# Side-chain requirements of a nanobody against a Nudix hydrolase domain

A loop leucine, with charged side chains nearby, marked the site studied on this Nudix hydrolase domain-containing protein from Lachnospiraceae. All structures and outcomes described here were computed from models of the interface, not measured.

Target sequence: MRLLKKITDMEILNKEGITEAEPRFAARAVMVNDNNEIAVMYSPVFHLYSLPGGGIQDGENRREAVKREVLEETGYLCEIVQELGYVYENRAHCDFVQYSYYYVVKTAGLQGQTNLEEDERKSGMHVQWHSLEETIRLITDPVHDTVQKKFIQAKDRTALEEFLRVRKTD

Starting nanobody: EVQLVESGGGLVQAGESLRLSCAASGSLFRILFMGWYRQPPGKQREGVAAITSSGITLYAESVKGRFAISKANAKNTVYLQMNSLRPEDTAVYYCKVDTVEADYWGQGTQVTVSS

Structure prediction before any mutation:
């Protein structure tokens, strides 16, 4: 899977620094339905719009992880359409390294119950469906007040930019 | 080599019920989902219902409340109970098994619902 972007404290905080912390691996999705709408996770407690996804578990590959996370967070079974690429984050200010692998997925039209983690549930996290244009606005336009949200925004923006690029060539 | 054996299709009248079954055998890797898709005459194949290895059930909106999916883990078998059948449920029904390495499709079983 191709590297899309390195995001460091320089880009987010205008501070130099690189950490060698043990990396975390995550899988995330640009998920499309039959109406060409994108699944967007909204957390009202944080006023944060994000793409669905989360950490890869032990014994799980990236493809399993994205299918599981999408099901847990949105309630929809998905099929992988293609790989987009990965984003490397190096958050030296808090000793955190993450690889986020992004996929384009489509819903199979099958819906069940969500299974959110406690912090996700407490934040009111839920799926919304938006046009591509509105998804880009919701994710990229806010000016966030915390470093963590700025990193989340930056990586999801990167994925959406790549999604736009691959759609135009198809 | 993996084999999917589907059964339970047939011709029924509207309002009646059918139960489909699909048994998976052979050298299976870890199963993620088992489910049912259907292809109505002249239309694209569409999802009907699925059940995850952990037992989470998922349905197409058009079948919610009428169809029920279940599984027997020890037999790698999935069942689709189809109640209150309508003419628009007429289709070839395909079993699908999705594993960590590959997905597998059954040969299909015809379900025909007459008015």
């Amino acid at each position: 899977m191709r590297l899309l972007k390195k995001i460091t404290d320089m880009e987010i905080l205008n501070k130099e620094g690189i950490t060698e912390a043990e990396p975390r691996f995550a899988a995330r999705a640009v998920m499309v339905n039959d109406n060409n709408e994108i699944a967007v996770m909204y957390s009202p407690v944080f006023h944060l719009y994000s793409l669905p996804g989360g950490g890869i578990q032990d014994g799980e590959n990236r493809r399993e992880a994205v299918k599981r996370e999408v099901l847990e967070e949105t309630g929809y079974l998905c099929e992988i359409v293609q790989e987009l690429g990965y984003v490397y984050e190096n958050r030296a200010h808090c000793d955190f390294v993450q690889y986020s692998y992004y996929y384009v997925v489509k819903t199979a039209g099958l819906q069940g119950q969500t299974n959110l983690e406690e912090d996700e549930r407490k934040s009111g996290m839920h799926v919304q469906w938006h046009s591509l244009e509105e998804t880009i606005r919701l994710i990229t336009d806010p000016v966030h007040d915390t470093v963590q949200k700025k990193f989340i925004q930056a990586k999801d923006r990167t994925a959406l930019e790549e999604f736009l690029r691959v759609r135009k060539t198809d | 080599e993996v084999q999917l054996v589907e059964s339970g299709g047939g011709l029924v009248q509207a309002g009646e019920s059918l139960r489909l079954s699909c048994a998976a055998s052979g050298s299976l890797f870890r199963i993620l989902f088992m489910g049912w898709y259907r292809q109505p005459p002249g239309k694209q194949r569409e999802g009907v219902a699925a059940i995850t290895s952990s037992g989470i059930t998922l349905y197409a909106e058009s079948v919610k409340g009428r169809f029920a999916i279940s599984k027997a883990n020890a037999k790698n078998t999935v069942y689709l109970q189809m109640n209150s059948l309508r003419p628009e449920d007429t289709a070839v029904y395909y079993c699908k098994v999705d594993t960590v390495e590959a997905d597998y499709w059954g040969q299909g079983t015809q379900v025909t619902v007459s008015s």

Numbering is sequential along each chain, without an antibody scheme. The leucine, Leu77, initially met the nanobody's Phe33 and Leu58. Each candidate was built on the best design so far, called the incumbent, and compared with it.

## 1. L58F and D98Y

Placed in the starting design, L58F and D98Y seemed highly unfavorable to predicted binding. In CDR2, Leu58 had rested against the target's Leu71, Leu77 and the loop from Leu110 to Gly112, while Asp98 in CDR3 had formed a salt bridge with target Lys67. The candidate could not be placed reliably and was set aside. Crowding or the lost charge could have been responsible.

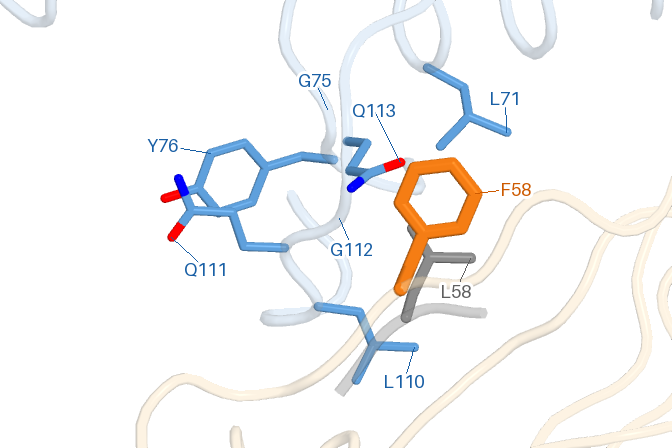
L58F is shown with the old side chain gray, the new one orange and target residues, including Leu71 and Leu110, blue. Here and below, any dashes link polar atoms that lie close in one sampled model; some don't hold up in repeat predictions, and the text doesn't count them.

## 2. R30W and T52V

Relative to the incumbent, R30W and T52V made the predicted interaction far weaker, leaving no dependable binding geometry. Arg30 in CDR1 had paired with the target's Glu64 and hydrogen-bonded to its Gly59 backbone, whereas Thr52 in CDR2 only grazed target Leu71. Tryptophan cannot form the salt bridge, making it the likelier cause.

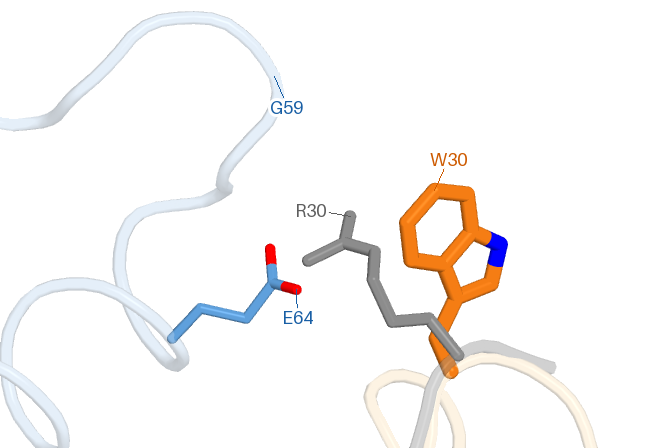
R30W is shown beside target Gly59 and Glu64.

## 3. R30Y and K96E

With R30Y and K96E in place, modelled binding was much weaker than for the incumbent, and the nanobody's position was uncertain. Tyrosine removed the charge facing target Glu64. In CDR3, Lys96 had formed a salt bridge with target Glu79, which a glutamate would tend to repel. Either change might have sufficed.

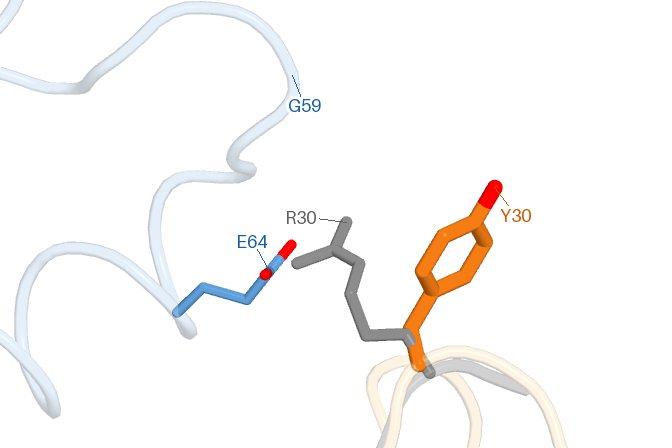
R30Y, superposed on the incumbent, is shown with target Gly59 and Glu64.

## 4. I56Q and V100R

The substitutions I56Q and V100R appeared favorable to predicted binding, and this candidate became the incumbent. Ile56 in CDR2 had lacked a steady partner, but glutamine hydrogen-bonded to the target's Gln113 backbone. In CDR3, Val100 had simply leaned on target Glu64. Arginine added a salt bridge there, lay against Asn61 and bonded to the Gly59 backbone, while its own backbone bonded to Asn61 and Arg63. Both polar side chains plausibly suited the site better, although their contributions were not separated.

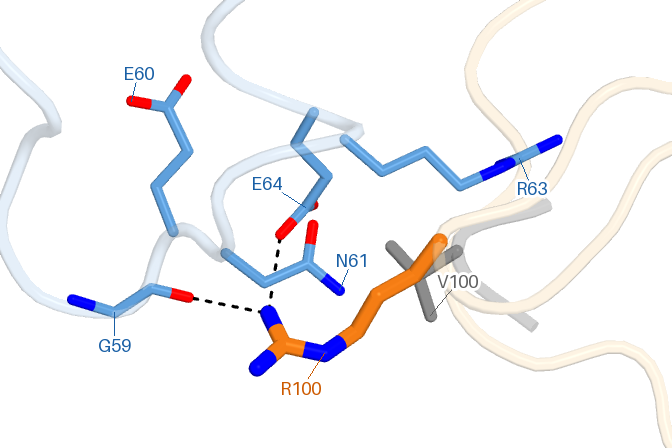
V100R is shown among target Gly59, Asn61, Arg63 and Glu64.

## 5. L32F and F33Y

Compared with the incumbent, L32F and F33Y in CDR1 strengthened the predicted interaction, and both were carried forward. Leu32 had touched the target's Glu64, whereas phenylalanine lay against its Lys67 and Leu77, arguably better partners for a nonpolar side chain. Tyr33 preserved the contact that Phe33 had made with Leu77. The nanobody's Thr99 backbone also exchanged a hydrogen bond to target Arg63 for one to Lys67.

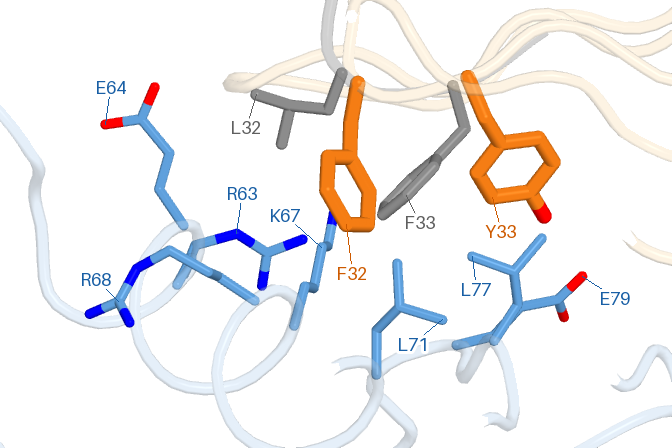
L32F and F33Y are shown near target Glu64, Lys67, Leu77 and Glu79.

## 6. Y59F and D98L

Once Y59F and D98L were introduced, binding was expected to be weaker than for the incumbent. Phe59 in CDR2 retained the tyrosine's backbone-to-backbone hydrogen bond with target Gln111. Leu98, however, found no steady partner in place of the aspartate's salt bridge to target Lys67, and the neighboring Thr99 lost its bond to that lysine. The missing charge offered the simplest explanation.

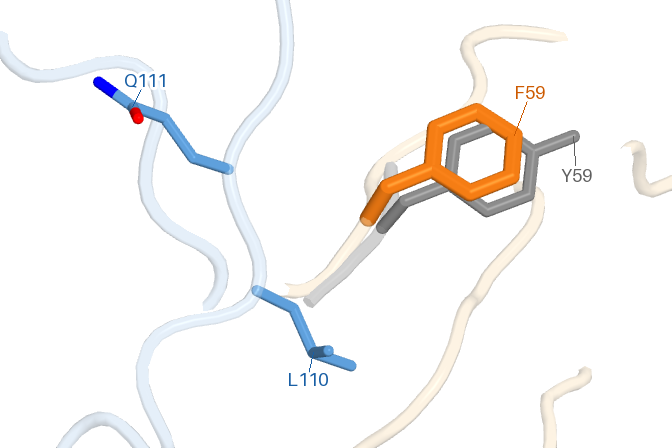
Y59F is shown beside target Leu110 and Gln111.

## 7. F29S and R100S

In the incumbent, F29S and R100S seemed inconsequential for predicted binding, and neither was adopted. Position 29 in CDR1 made no steady contact before or after. Like the arginine, Ser100 lay against target Glu64, and it engaged Asn61 through its backbone, although the nanobody's Tyr59 lost its bond to Gln111. Arginine thus appeared dispensable at position 100 in this setting.

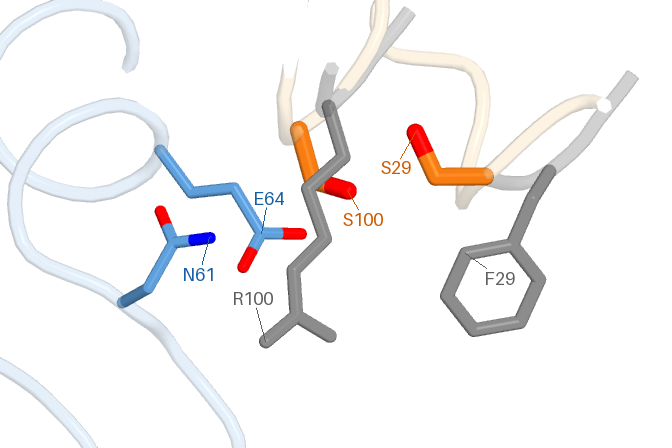
R100S and F29S are shown with target Asn61 and Glu64.

## 8. F32Y and L58Q

Against the incumbent, F32Y and L58Q greatly weakened the modelled interaction, and no credible complex emerged. Phe32 had covered the target's Lys67 and Leu77, and Leu58 had met Leu77 and the Leu110 loop. Both substitutions brought polar groups to this largely nonpolar contact, where burying them may have been costly.

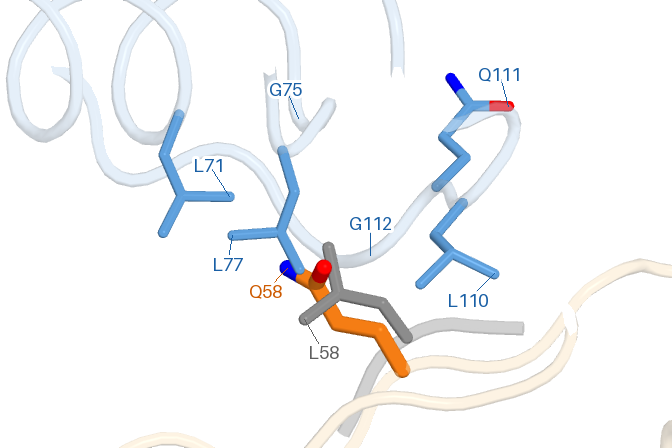
L58Q is shown among target Leu71, Leu77, Leu110 and Gln111.

## 9. Y33H and R100K

With Y33H and R100K present, predicted binding fell below that of the incumbent. His33 still touched target Leu77, and Lys100 kept the arginine's contacts with Asn61 and Glu64 while adding hydrogen bonds. The nanobody's Asp103 even gained salt bridges to target Arg63 and Lys67. However, its Phe32 left Leu77, and its Tyr59 and Thr99 lost their backbone bonds. These losses may have outweighed the gains, though the contacts did not settle the matter.

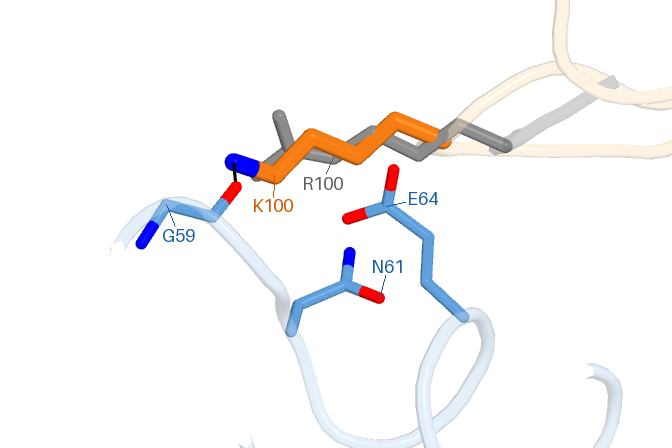
R100K is shown near target Gly59, Asn61 and Glu64.

## 10. Y33A and A50L

Together, Y33A and A50L appeared strongly unfavorable to computed binding, and no trustworthy placement was found. Tyr33 had rested on the target's Leu77, while Ala50 in CDR2 only brushed Leu77 and Leu110. Removing the ring probably left a gap, and the larger leucine may have crowded the surface instead of filling it.

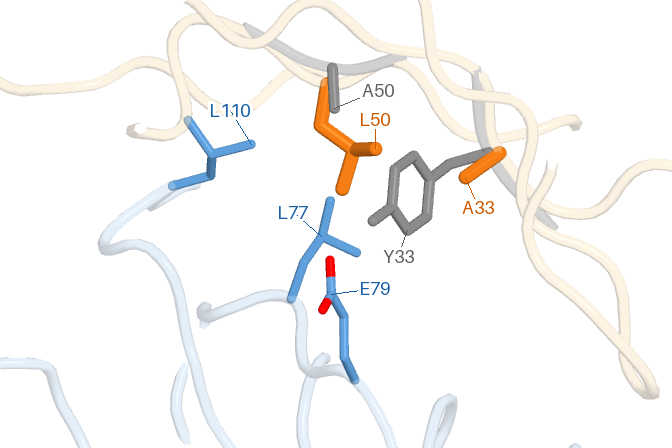
Y33A and A50L, superposed on the incumbent, are shown with target Leu77, Glu79 and Leu110.

## 11. T52N and D98R

Relative to the incumbent, T52N and D98R made the expected interaction far weaker, with the binding geometry unresolved. Thr52 had only skimmed target Leu71, but Asp98 had paired with target Lys67. Arginine would put a positive charge beside that lysine, making repulsion a plausible cause.

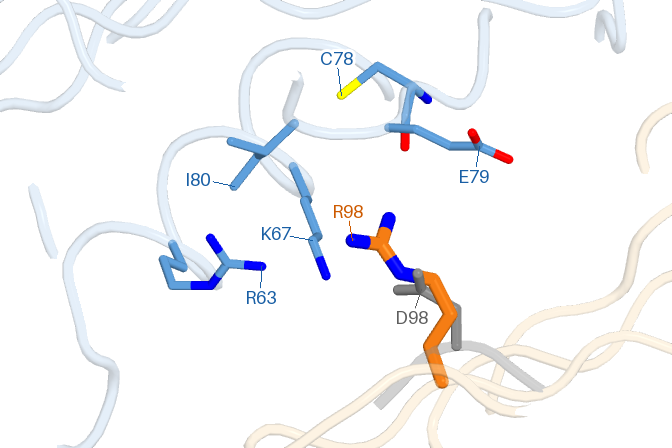
D98R, superposed on the incumbent, is shown near target Arg63, Lys67 and Glu79.

## 12. L58D and R100S

With L58D and R100S in place, predicted binding was far weaker than for the incumbent, and the complex could not be modelled with confidence. Serine at position 100, by target Asn61 and Glu64, had been tolerated in candidate 7. Suspicion therefore fell on Asp58, which brought a charge to where leucine had met the target's Leu77 and Leu110.

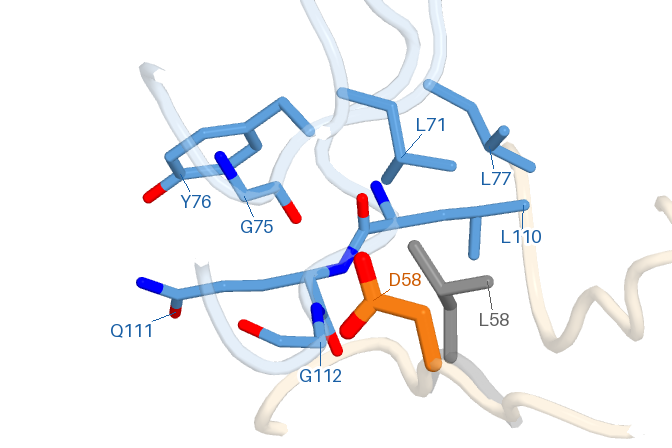
L58D, superposed on the incumbent, is shown among target Leu71, Leu77 and Leu110.

## 13. F29L and L58V

Added to the incumbent, F29L and L58V seemed favorable to predicted binding, and both were retained. Leu29, like the phenylalanine, had no steady partner. Val58 kept the leucine's contacts with target Leu77, Leu110 and Gln111 but released Gly112, while the nanobody's Phe32 shifted from Leu77 to Arg68. A smaller nonpolar side chain may have fitted better, but hydrogen bonds were lost elsewhere and the contacts did not clearly explain the gain.

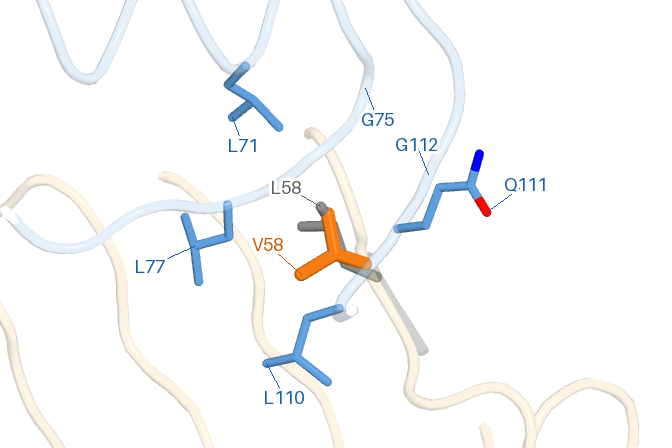
L58V is shown among target Leu77, Leu110, Gln111 and Gly112.

## 14. Y59L and R100W

Compared with the new incumbent, Y59L and R100W weakened the modelled interaction. Leu59 preserved the backbone bond with target Gln111, and Trp100 extended the arginine's contact with Glu64 to Lys67. However, the nanobody's Arg30 lost its bond to target Gly59, and its Phe32 moved from Arg68 to Leu77. The bulky indole may have displaced CDR1, although the loss of the Tyr59 ring could also have mattered.

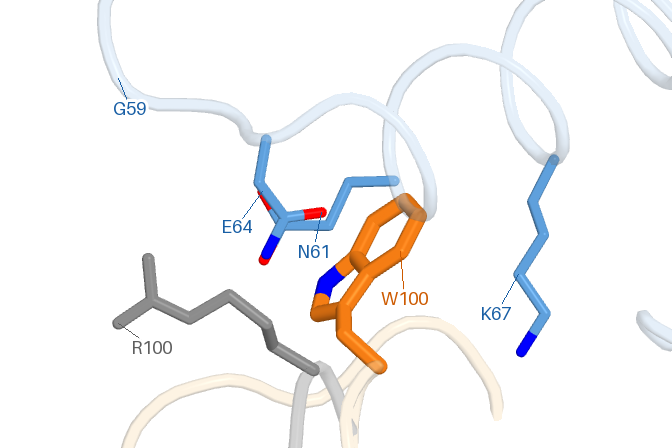
R100W is shown near target Gly59, Asn61, Glu64 and Lys67.

## 15. F32D and Y59I

After F32D and Y59I, binding was predicted to be much weaker than for the incumbent. Phe32 had lain against the target's Lys67 and Arg68. Aspartate formed a salt bridge with Lys67, but gave up Arg68 and approached the like-charged Glu64. Ile59 lost the backbone bond to target Gln111, scarcely reaching that loop. The new charge pair apparently could not offset these costs.

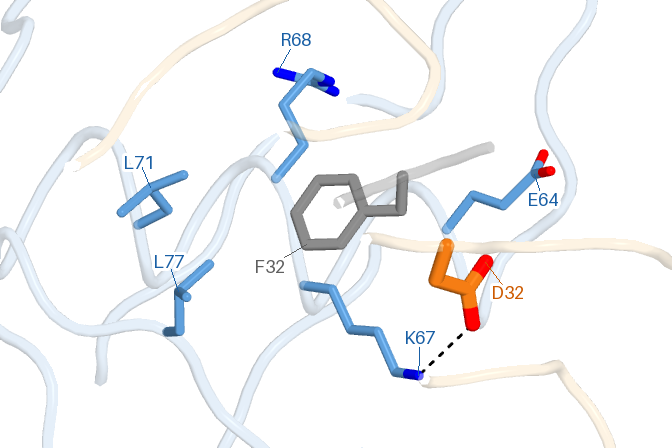
F32D is shown among target Glu64, Lys67, Arg68 and Leu77.

## The resulting design and the requirements of the site

Candidate 13 was the best overall, carrying F29L, L32F, F33Y, I56Q, L58V and V100R. Its interface was modelled with confidence, and its predicted binding was far better than at the start.

Final nanobody: EVQLVESGGGLVQAGESLRLSCAASGSLLRIFYMGWYRQPPGKQREGVAAITSSGQTVYAESVKGRFAISKANAKNTVYLQMNSLRPEDTAVYYCKVDTREADYWGQGTQVTVSS

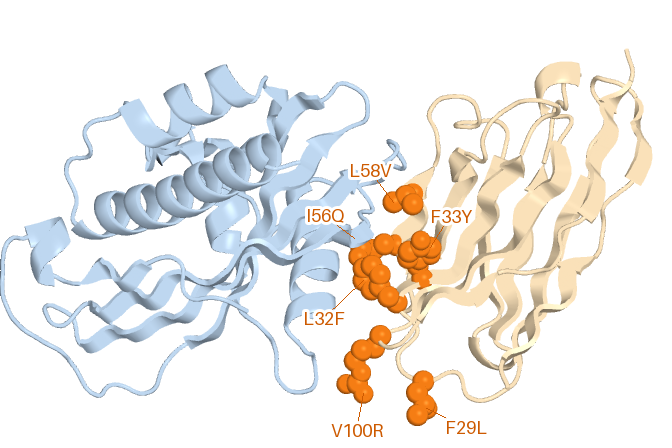
The final complex is shown with the target pale blue, the nanobody pale orange and the substituted side chains as orange spheres.

Because substitutions came in pairs, preferences at single positions remained inferences. The predictions favored a compact nonpolar side chain at nanobody position 58, against target Leu77 and Leu110. They also favored phenylalanine at 32, over Lys67 and Arg68, and tyrosine at 33, which in the final model rested on Leu77 and hydrogen-bonded to Glu79. Around these lay complementary charges, with the nanobody's Arg30, Lys96 and Asp98 facing target Glu64, Glu79 and Lys67, respectively.

Tyr59 of the nanobody was best kept, together with its backbone bond to target Gln111, and Gln56 finished against target Leu71. Position 100 accepted arginine or serine, while candidates with lysine or tryptophan there fared worse. The predictions argued against polar or aromatic residues at 58, a small or acidic residue in place of the rings at 32 and 33, and removing or reversing the charges at 30, 96 and 98.